# Replacements in an antibody Fv modelled against a DUF4406 protein

The antibody Fv covered a largely helical surface on a DUF4406 domain-containing protein from Prevotellaceae, where charged and polar side chains were interspersed with leucines. All structures and binding outcomes described here were computed, and none was measured experimentally.

Target sequence: MRNKKTRKARVYISGPMSGRTKKDYMLHFHRIEQLIRESDEQPVNPTRMWGILQPLFERIPYKYQVILDCLFLASCDEICLLKGHESSRGCALEKEVARWLNLRFCYE

Starting design: VH: QVQLQQWGAGLLKPSETLSLTCGVYGESVNGIFWSWVRQPPGKRLEWIGEIYTPDLTSYHPSLKSRVTISLDMSKNQFSLNLTSVTAADTAVYFCARLLAKSKVNEFPWGQGTLVTVSS VL: DIQMTQSPSFVSASVGDRVTITCRASQGVSKYLAWYQQKPGKAPKLVIYAASRLQSGVPSRFSGSGSGTEFTLTISSLQPEDFATYYCQHPTLGPSFGQGTKLEIK

Co-folded model of the target and the binder:
Amino acid sequence: MRNKKTRKARVYISGPMSGRTKKDYMLHFHRIEQLIRESDEQPVNPTRMWGILQPLFERIPYKYQVILDCLFLASCDEICLLKGHESSRGCALEKEVARWLNLRFCYE
Amino acid sequence: QVQLQQWGAGLLKPSETLSLTCGVYGESVNGIFWSWVRQPPGKRLEWIGEIYTPDLTSYHPSLKSRVTISLDMSKNQFSLNLTSVTAADTAVYFCARLLAKSKVNEFPWGQGTLVTVSS
Amino acid sequence: DIQMTQSPSFVSASVGDRVTITCRASQGVSKYLAWYQQKPGKAPKLVIYAASRLQSGVPSRFSGSGSGTEFTLTISSLQPEDFATYYCQHPTLGPSFGQGTKLEIK
């Protein structure tokens, strides 16, 4: 007899960072992270998902940061788009990758 | 079993600084969103601001120039300072957690402090 | 920012009645909506979070539904302790509360 266990959906947080202070986008991403957890889902937060490597990762050129973040996106079931995503080049790339991977789209 | 208790002076004159403190009991104050909310007599609840870490705060735009929220890790407390008060700042002030911690679905509120600004 | 509008502004009802309160957000807030109960002289108490999840210790006669811009709180069989003011609240960036719905005894 086999019980099917349902794993939590992994939800990638996609939102604007360029043109915002680090304080502002960090609060925004962390708040949405908590709301995803409240909904019994697993957040994937680009502002801290690299762990101890995060400071080093943030020193490389932005275009490579976005490409590397898409490795985490490939592990996700869902992309959560934060308000302001429409005018963000990084979000535009992440949205295209998410479409190619057939991820579910959720809006903040 | 997270509990919040708040304290501070409740009677102020115009131009003084409102100062309230919220003690957090049953868990660490760091790395969780803590909020201040106020309610003028007979009116709706109004979010003032929040703190996540000592460096990460956010405030309502209409109050941003006058408000400071601080975190004291050693005492496990967070506080509200609102400068240059007027009669419009008369309200019951609450500290609260408006977001659950993962796996712990508790949303504690302080008991409230009536702050009256007399003219 | 996102404005929360509740209707009706007050409800007069009897014990045993079914009551439904509606909350409309000026922008989509996904499923991120909370409902609070407040009695005079007391701090608000959370009833529903994430639009439909019942807070621990809240009676099962309370239920919530909706997503996006339209949300409801329903009390299936009103009890004397349910007479209070109810607020919806979105917890996303720039949190705000609805204007409240006062539930009074008929």

Residues were numbered sequentially along each chain, without an antibody numbering scheme. Initially, the heavy chain lay along target Lys23 to Glu38, with heavy-chain Glu50 forming a salt bridge to target Arg31. The light chain met target His28, Arg31 and Leu35 and extended to Ser39, Glu41 and Lys83. Each variant was built on and compared with the best design so far.

## Light-chain Pro91Asp

Light-chain Pro91Asp was predicted to be beneficial and was carried forward. Like the proline, this CDR-L3 aspartate packed against target Leu35 and made a backbone hydrogen bond to Arg31, but it also brought negative charge near target Glu38. Its own contacts therefore did not explain the gain. New packing elsewhere, against target Leu27, Gln34 and Glu108, may have contributed.

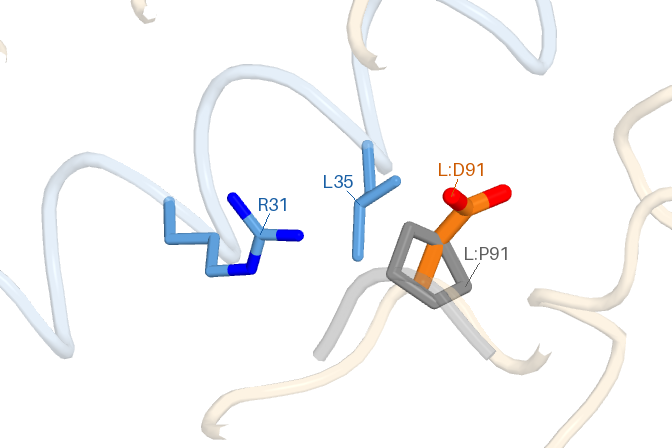
Light-chain Pro91Asp is shown with target Arg31 and Leu35, with the old side chain gray, the new one orange and target residues blue. Dashes in these pictures mark polar contacts in a single prediction; the text follows the consensus of the predictions, so the two can differ.

## Heavy-chain Thr57Ser

Heavy-chain Thr57Ser was predicted to be neutral and was not retained. Both side chains only grazed target Leu27 from CDR-H2, so the threonine methyl group probably contributed little.

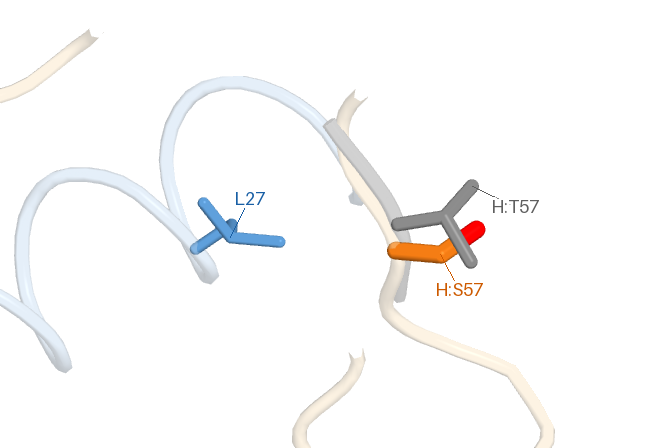
Heavy-chain Thr57Ser is shown with target Leu27.

## Heavy-chain Ala100Met with light-chain Gln27Leu and Pro95Ile

The variant combining heavy-chain Ala100Met with light-chain Gln27Leu and Pro95Ile was expected to be a weaker binder and was dropped. In CDR-H3, Met100 kept the contacts with target Glu38 but lost the backbone hydrogen bond to Gln34. Light-chain Leu27 rested more fully against target Lys83, while Ile95 lay against target Arg31 as the proline had. Added hydrophobic bulk may have suited these charged neighbors poorly, but no single replacement could be blamed.

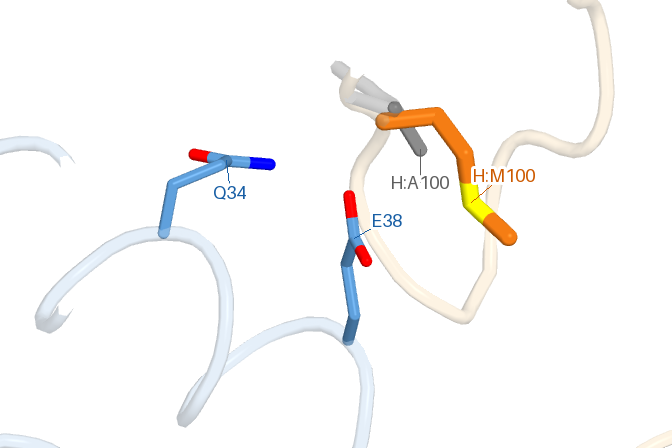
Heavy-chain Ala100Met is shown with target Gln34 and Glu38.

## Heavy-chain Phe33Met, Leu56Ala and Ser58Asp

Together, heavy-chain Phe33Met, Leu56Ala and Ser58Asp left predicted binding about the same and were not kept. Met33 in CDR-H1 retained target Leu27 and Arg31 but lost His30. Ala56 gave up the leucine's packing on target Lys23 and Met26, and Asp58 remained against Leu27. Backbone hydrogen bonds to target Gln34 and Arg31 also disappeared. New contacts, including hydrogen bonds from heavy-chain Tyr52 to target His30 and from light-chain Arg53 to the target Glu38 backbone, may have compensated.

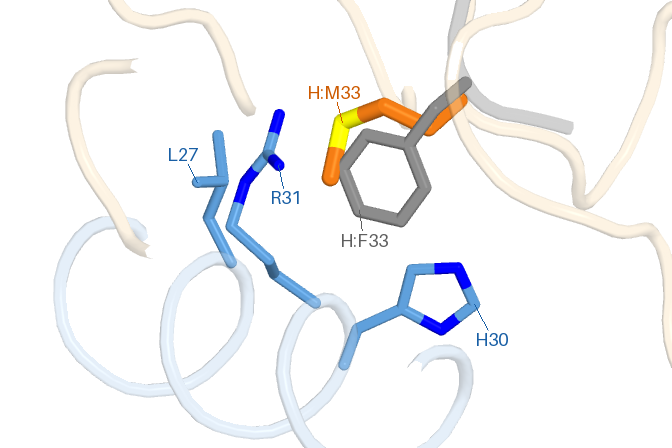
Heavy-chain Phe33Met is shown with target Leu27, His30 and Arg31.

## Heavy-chain Lys101Pro with light-chain Ser30Asn

The calculation neither favored nor disfavored heavy-chain Lys101Pro with light-chain Ser30Asn, and the pair was set aside. Heavy-chain position 101 stayed marginal to target Gln34. The longer Asn30 in CDR-L1 hydrogen-bonded to the target Tyr107 backbone and packed against Glu108, both of which the serine had only brushed. Loss of the backbone hydrogen bond from heavy-chain Ala100 to target Gln34 may have offset this.

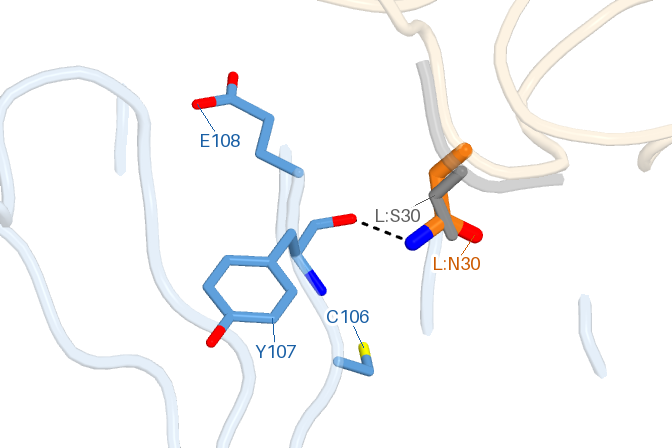
Light-chain Ser30Asn is shown with target Cys106, Tyr107 and Glu108.

## Light-chain Tyr32Phe and Asp91Leu

Light-chain Tyr32Phe and Asp91Leu were together predicted to boost binding, and the variant became the best design so far. Both positions still packed against target Leu35, and Leu91 preserved the backbone hydrogen bond to target Arg31. The pair removed a hydroxyl and the negative charge near target Glu38. A less polar surface around Leu35 plausibly helped, although polarity alone could not explain why aspartate had outperformed proline.

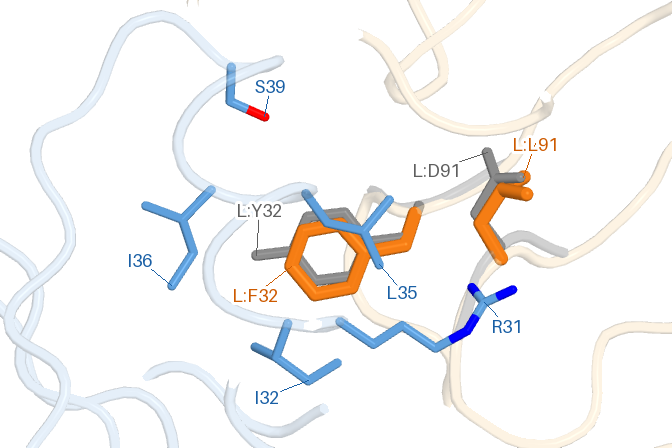
Light-chain Tyr32Phe and Asp91Leu are shown with target Arg31, Ile32, Leu35, Ile36 and Ser39.

## Heavy-chain Ser102Trp with light-chain Tyr49Glu and Thr92Ser

Heavy-chain Ser102Trp with light-chain Tyr49Glu and Thr92Ser was predicted to be strongly deleterious and was discarded. Trp102 lost the serine's backbone hydrogen bond to target Gln34 and found no stable partner. In the light-chain framework, Glu49 replaced aromatic packing on target Glu38 with a nearby like charge, and light-chain Arg53 shifted from target Ser39 to the Glu38 backbone. Ser92 gained hydrogen bonds to target Arg31 and Glu108. Charge repulsion and the lost Gln34 bond were plausible causes, but neither was isolated.

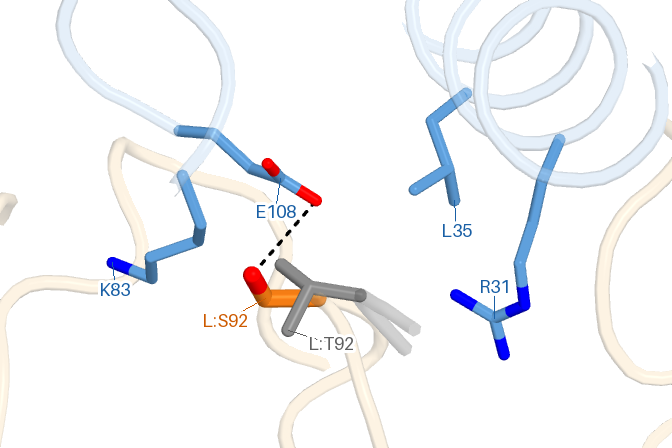
Light-chain Thr92Ser is shown with target Arg31, Leu35, Lys83 and Glu108.

## Heavy-chain Thr57Ser and Ala100Ser

Pairing heavy-chain Thr57Ser with Ala100Ser made little difference to predicted binding, and neither was adopted. Ser57 again skimmed target Leu27. Ser100 kept the alanine's contacts and added side-chain hydrogen bonds to target Gln34 and Glu38, while heavy-chain Leu56 lost target Met26. Exposed polar groups already bond to water, which may explain why the extra bonds brought no net gain.

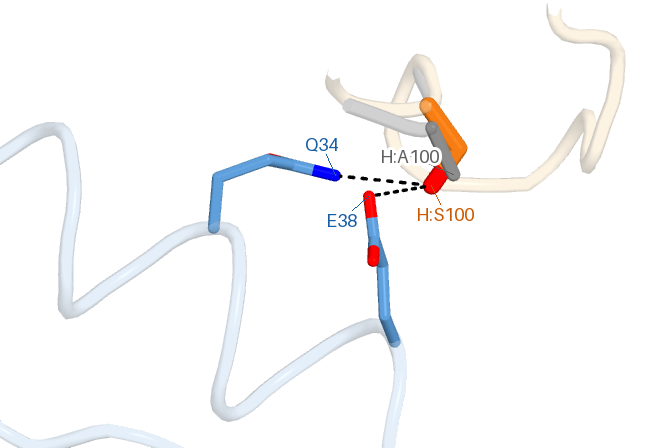
Heavy-chain Ala100Ser is shown with target Gln34 and Glu38.

## Light-chain Leu93Glu and Pro95Asp

Light-chain Leu93Glu and Pro95Asp were jointly predicted to be neutral and were not carried forward. Glu93 kept the leucine's packing on target His28 and added a hydrogen bond to it, a salt bridge to Arg20 and a backbone hydrogen bond to Glu108. Asp95 added a salt bridge to the existing contact with target Arg31. The cost of stripping water from these CDR-L3 carboxylates may have cancelled the benefit.

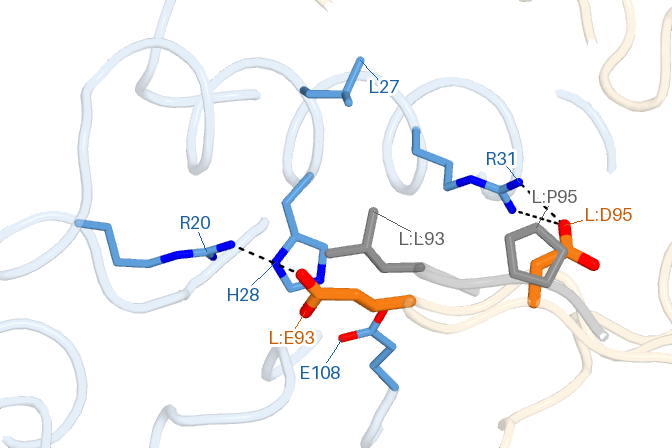
Light-chain Leu93Glu and Pro95Asp are shown with target Arg20, Leu27, His28, Arg31 and Glu108.

## Light-chain Phe32Trp

With light-chain Phe32Trp, binding was expected to stay about the same, so phenylalanine remained. The larger ring kept target Leu35 and reached Ser39, but light-chain Lys31 lost Ser39 and light-chain Thr92 lost target Glu108. The extra bulk appeared mainly to redistribute contacts.

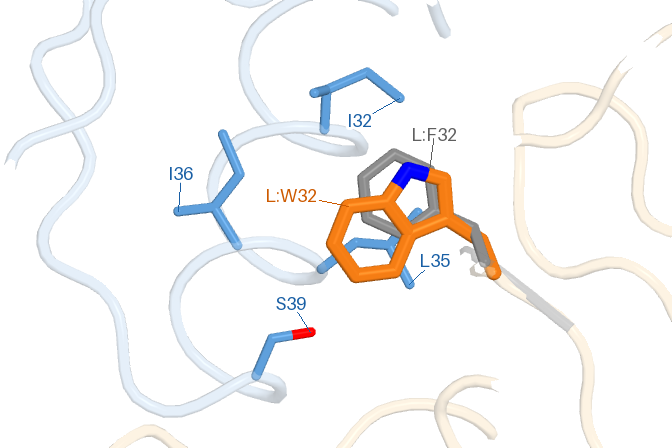
Light-chain Phe32Trp is shown with target Ile32, Leu35, Ile36 and Ser39.

## Light-chain Arg53Lys

Light-chain Arg53Lys had no appreciable predicted effect and was not kept. The CDR-L2 lysine still lay against target Ser39 but lacked the arginine's hydrogen bond to its backbone, suggesting that this bond was dispensable.

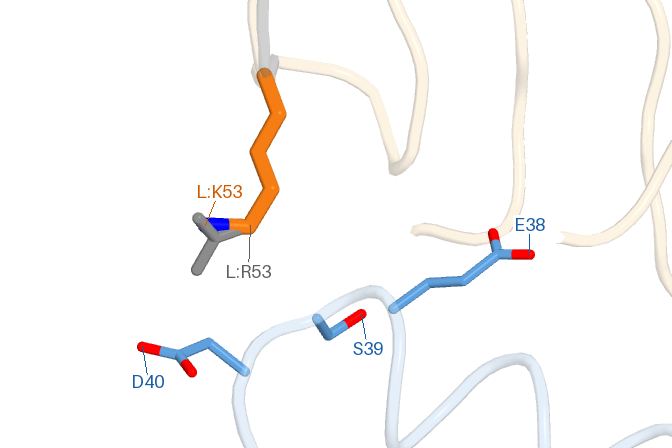
Light-chain Arg53Lys is shown with target Glu38, Ser39 and Asp40.

## Heavy-chain Tyr52Glu and Thr57Trp with light-chain Phe32Tyr

Heavy-chain Tyr52Glu and Thr57Trp with light-chain Phe32Tyr were favored by the calculation, and all were carried forward. Tyr52 had simply packed against target His30. Glu52 kept that contact, hydrogen-bonded to His30 and Gln34, and formed a salt bridge with target Arg48. Trp57 exchanged a glancing contact with target Leu27 for packing and a backbone hydrogen bond to Lys23. Light-chain Tyr32 stayed on target Leu35.

Heavy-chain Ile32 and Phe33 also engaged target Gln34, while some contacts with target Glu38, Ser39 and Glu108 were lost. The richer CDR-H2 interface probably drove the gain, although the contributions of Glu52 and Trp57 were not separated.

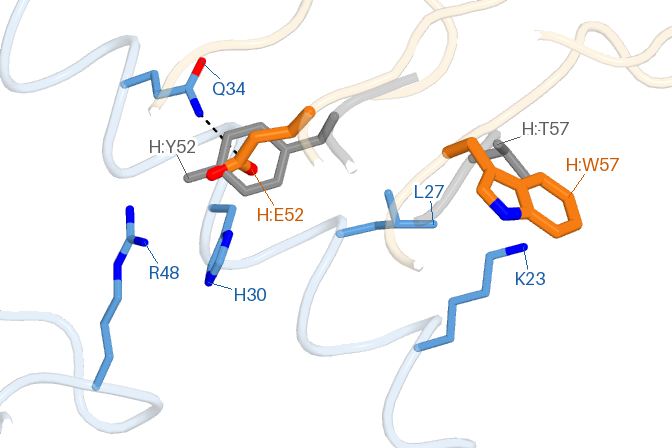
Heavy-chain Tyr52Glu and Thr57Trp are shown with target Lys23, Leu27, His30, Gln34 and Arg48.

## Heavy-chain Asn105Met with light-chain Tyr32Phe

Heavy-chain Asn105Met with light-chain Tyr32Phe was predicted to be neutral and was set aside. Met105 packed against target Glu38, which the asparagine had scarcely reached, while light-chain Tyr49 lost that contact. Phe32 touched target Ile32 as well as Leu35. The result suggested that the hydroxyl at light-chain position 32 mattered little, though the methionine could have masked an effect.

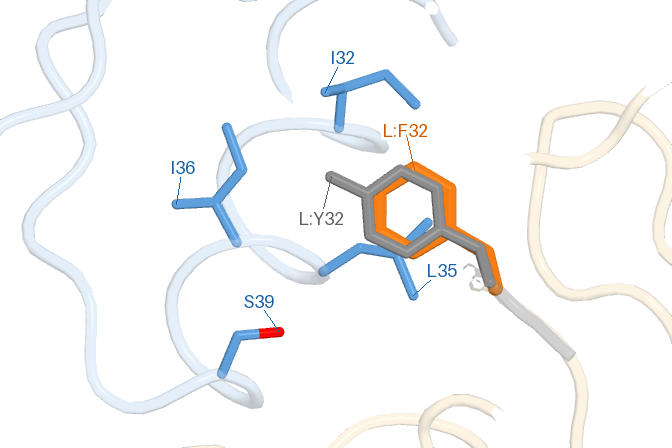
Light-chain Tyr32Phe is shown with target Ile32, Leu35, Ile36 and Ser39.

## Light-chain Leu93Arg

Light-chain Leu93Arg left predicted binding essentially unchanged and was not adopted. The arginine kept target His28, lost Leu27 and Arg31, and formed a salt bridge to Asp24 while approaching the like-charged Arg20. Neither charge had improved on leucine here, perhaps because this edge of the target carried both.

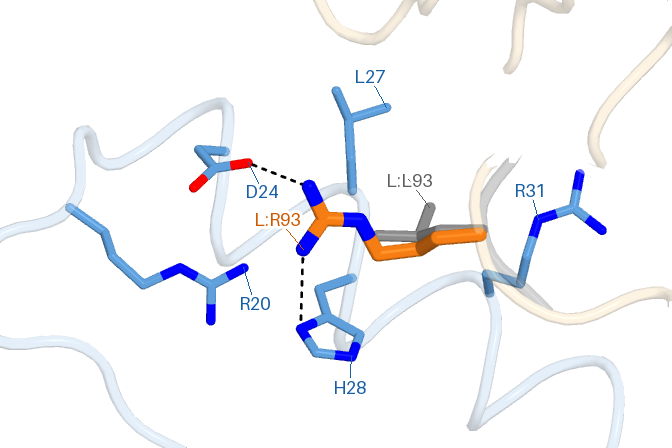
Light-chain Leu93Arg is shown with target Arg20, Asp24, Leu27, His28 and Arg31.

## Light-chain Tyr49Lys

The light-chain Tyr49Lys variant was expected to bind about as well as the best design so far and was not retained. Lysine preserved the packing on target Glu38 and added a salt bridge. However, light-chain Arg53 lost target Ser39 and heavy-chain Leu56 lost target Lys23, possibly offsetting the charge pairing.

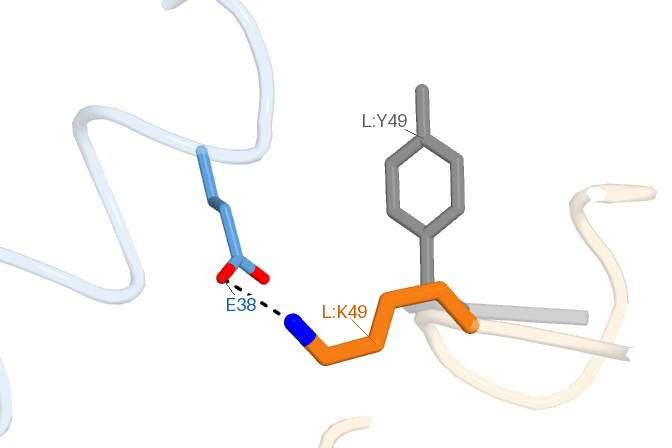
Light-chain Tyr49Lys is shown with target Glu38.

## Heavy-chain Phe33His and Glu50Gln with light-chain Leu91Tyr

Heavy-chain Phe33His and Glu50Gln with light-chain Leu91Tyr were predicted to diminish binding sharply, and the variant was discarded. Its placement on the target was too uncertain to assign new contacts. All the original residues had met target Arg31: Phe33 by packing, Glu50 through a salt bridge and Leu91 through its backbone. Making the ring more polar, removing the charge and adding bulk beside target Leu35 may together have disrupted this center.

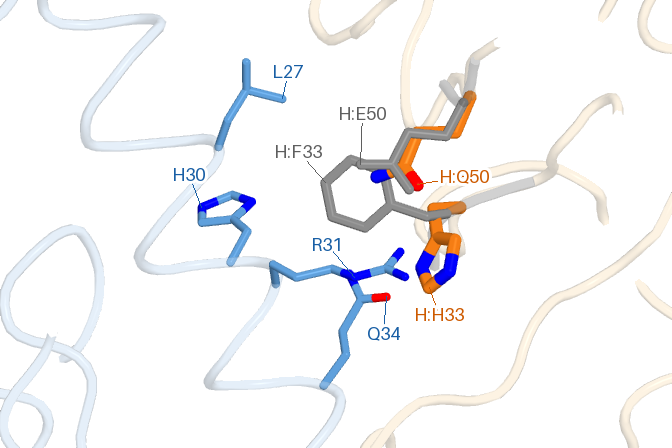
Heavy-chain Phe33His and Glu50Gln, laid onto the earlier design's pose, are shown with target Leu27, His30, Arg31 and Gln34.

## Final design and the target's preferences

The best design overall carried heavy-chain Tyr52Glu and Thr57Trp and light-chain Pro91Leu. It was expected to be a much stronger binder than the starting design, and its interface was modelled with confidence.

Final design: VH: QVQLQQWGAGLLKPSETLSLTCGVYGESVNGIFWSWVRQPPGKRLEWIGEIETPDLWSYHPSLKSRVTISLDMSKNQFSLNLTSVTAADTAVYFCARLLAKSKVNEFPWGQGTLVTVSS VL: DIQMTQSPSFVSASVGDRVTITCRASQGVSKYLAWYQQKPGKAPKLVIYAASRLQSGVPSRFSGSGSGTEFTLTISSLQPEDFATYYCQHLTLGPSFGQGTKLEIK

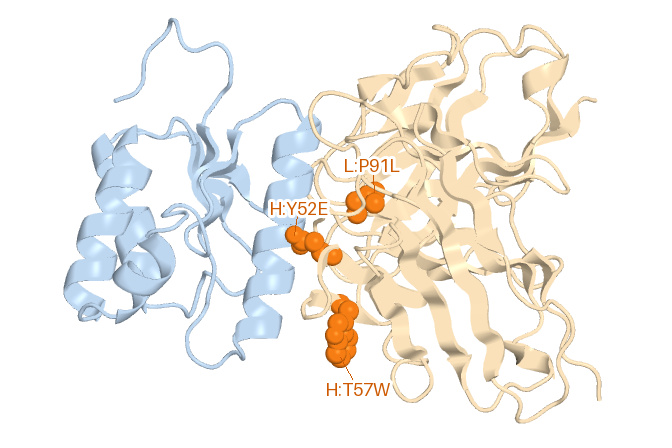
The whole final complex is shown with the target pale blue, the binder pale orange and side chains differing from the start as orange spheres.

The predictions favored enclosing target Arg31 with an acid at heavy-chain position 50 and nonpolar packing from heavy-chain Phe33 and Leu99. Beside target Leu35, they favored leucine at light-chain position 91 and accepted any of the aromatic rings tried at light-chain position 32. In CDR-H2, they favored the combination of an acid at position 52, facing target His30, Gln34 and Arg48, and tryptophan at position 57, against target Lys23.

Extra hydrogen bonds or salt bridges at the margins generally brought no predicted gain. The calculation disfavored combinations that enlarged heavy-chain positions 100 or 102, put an acid at light-chain position 49 beside target Glu38, or altered the ring, charge and packing around target Arg31 all at once.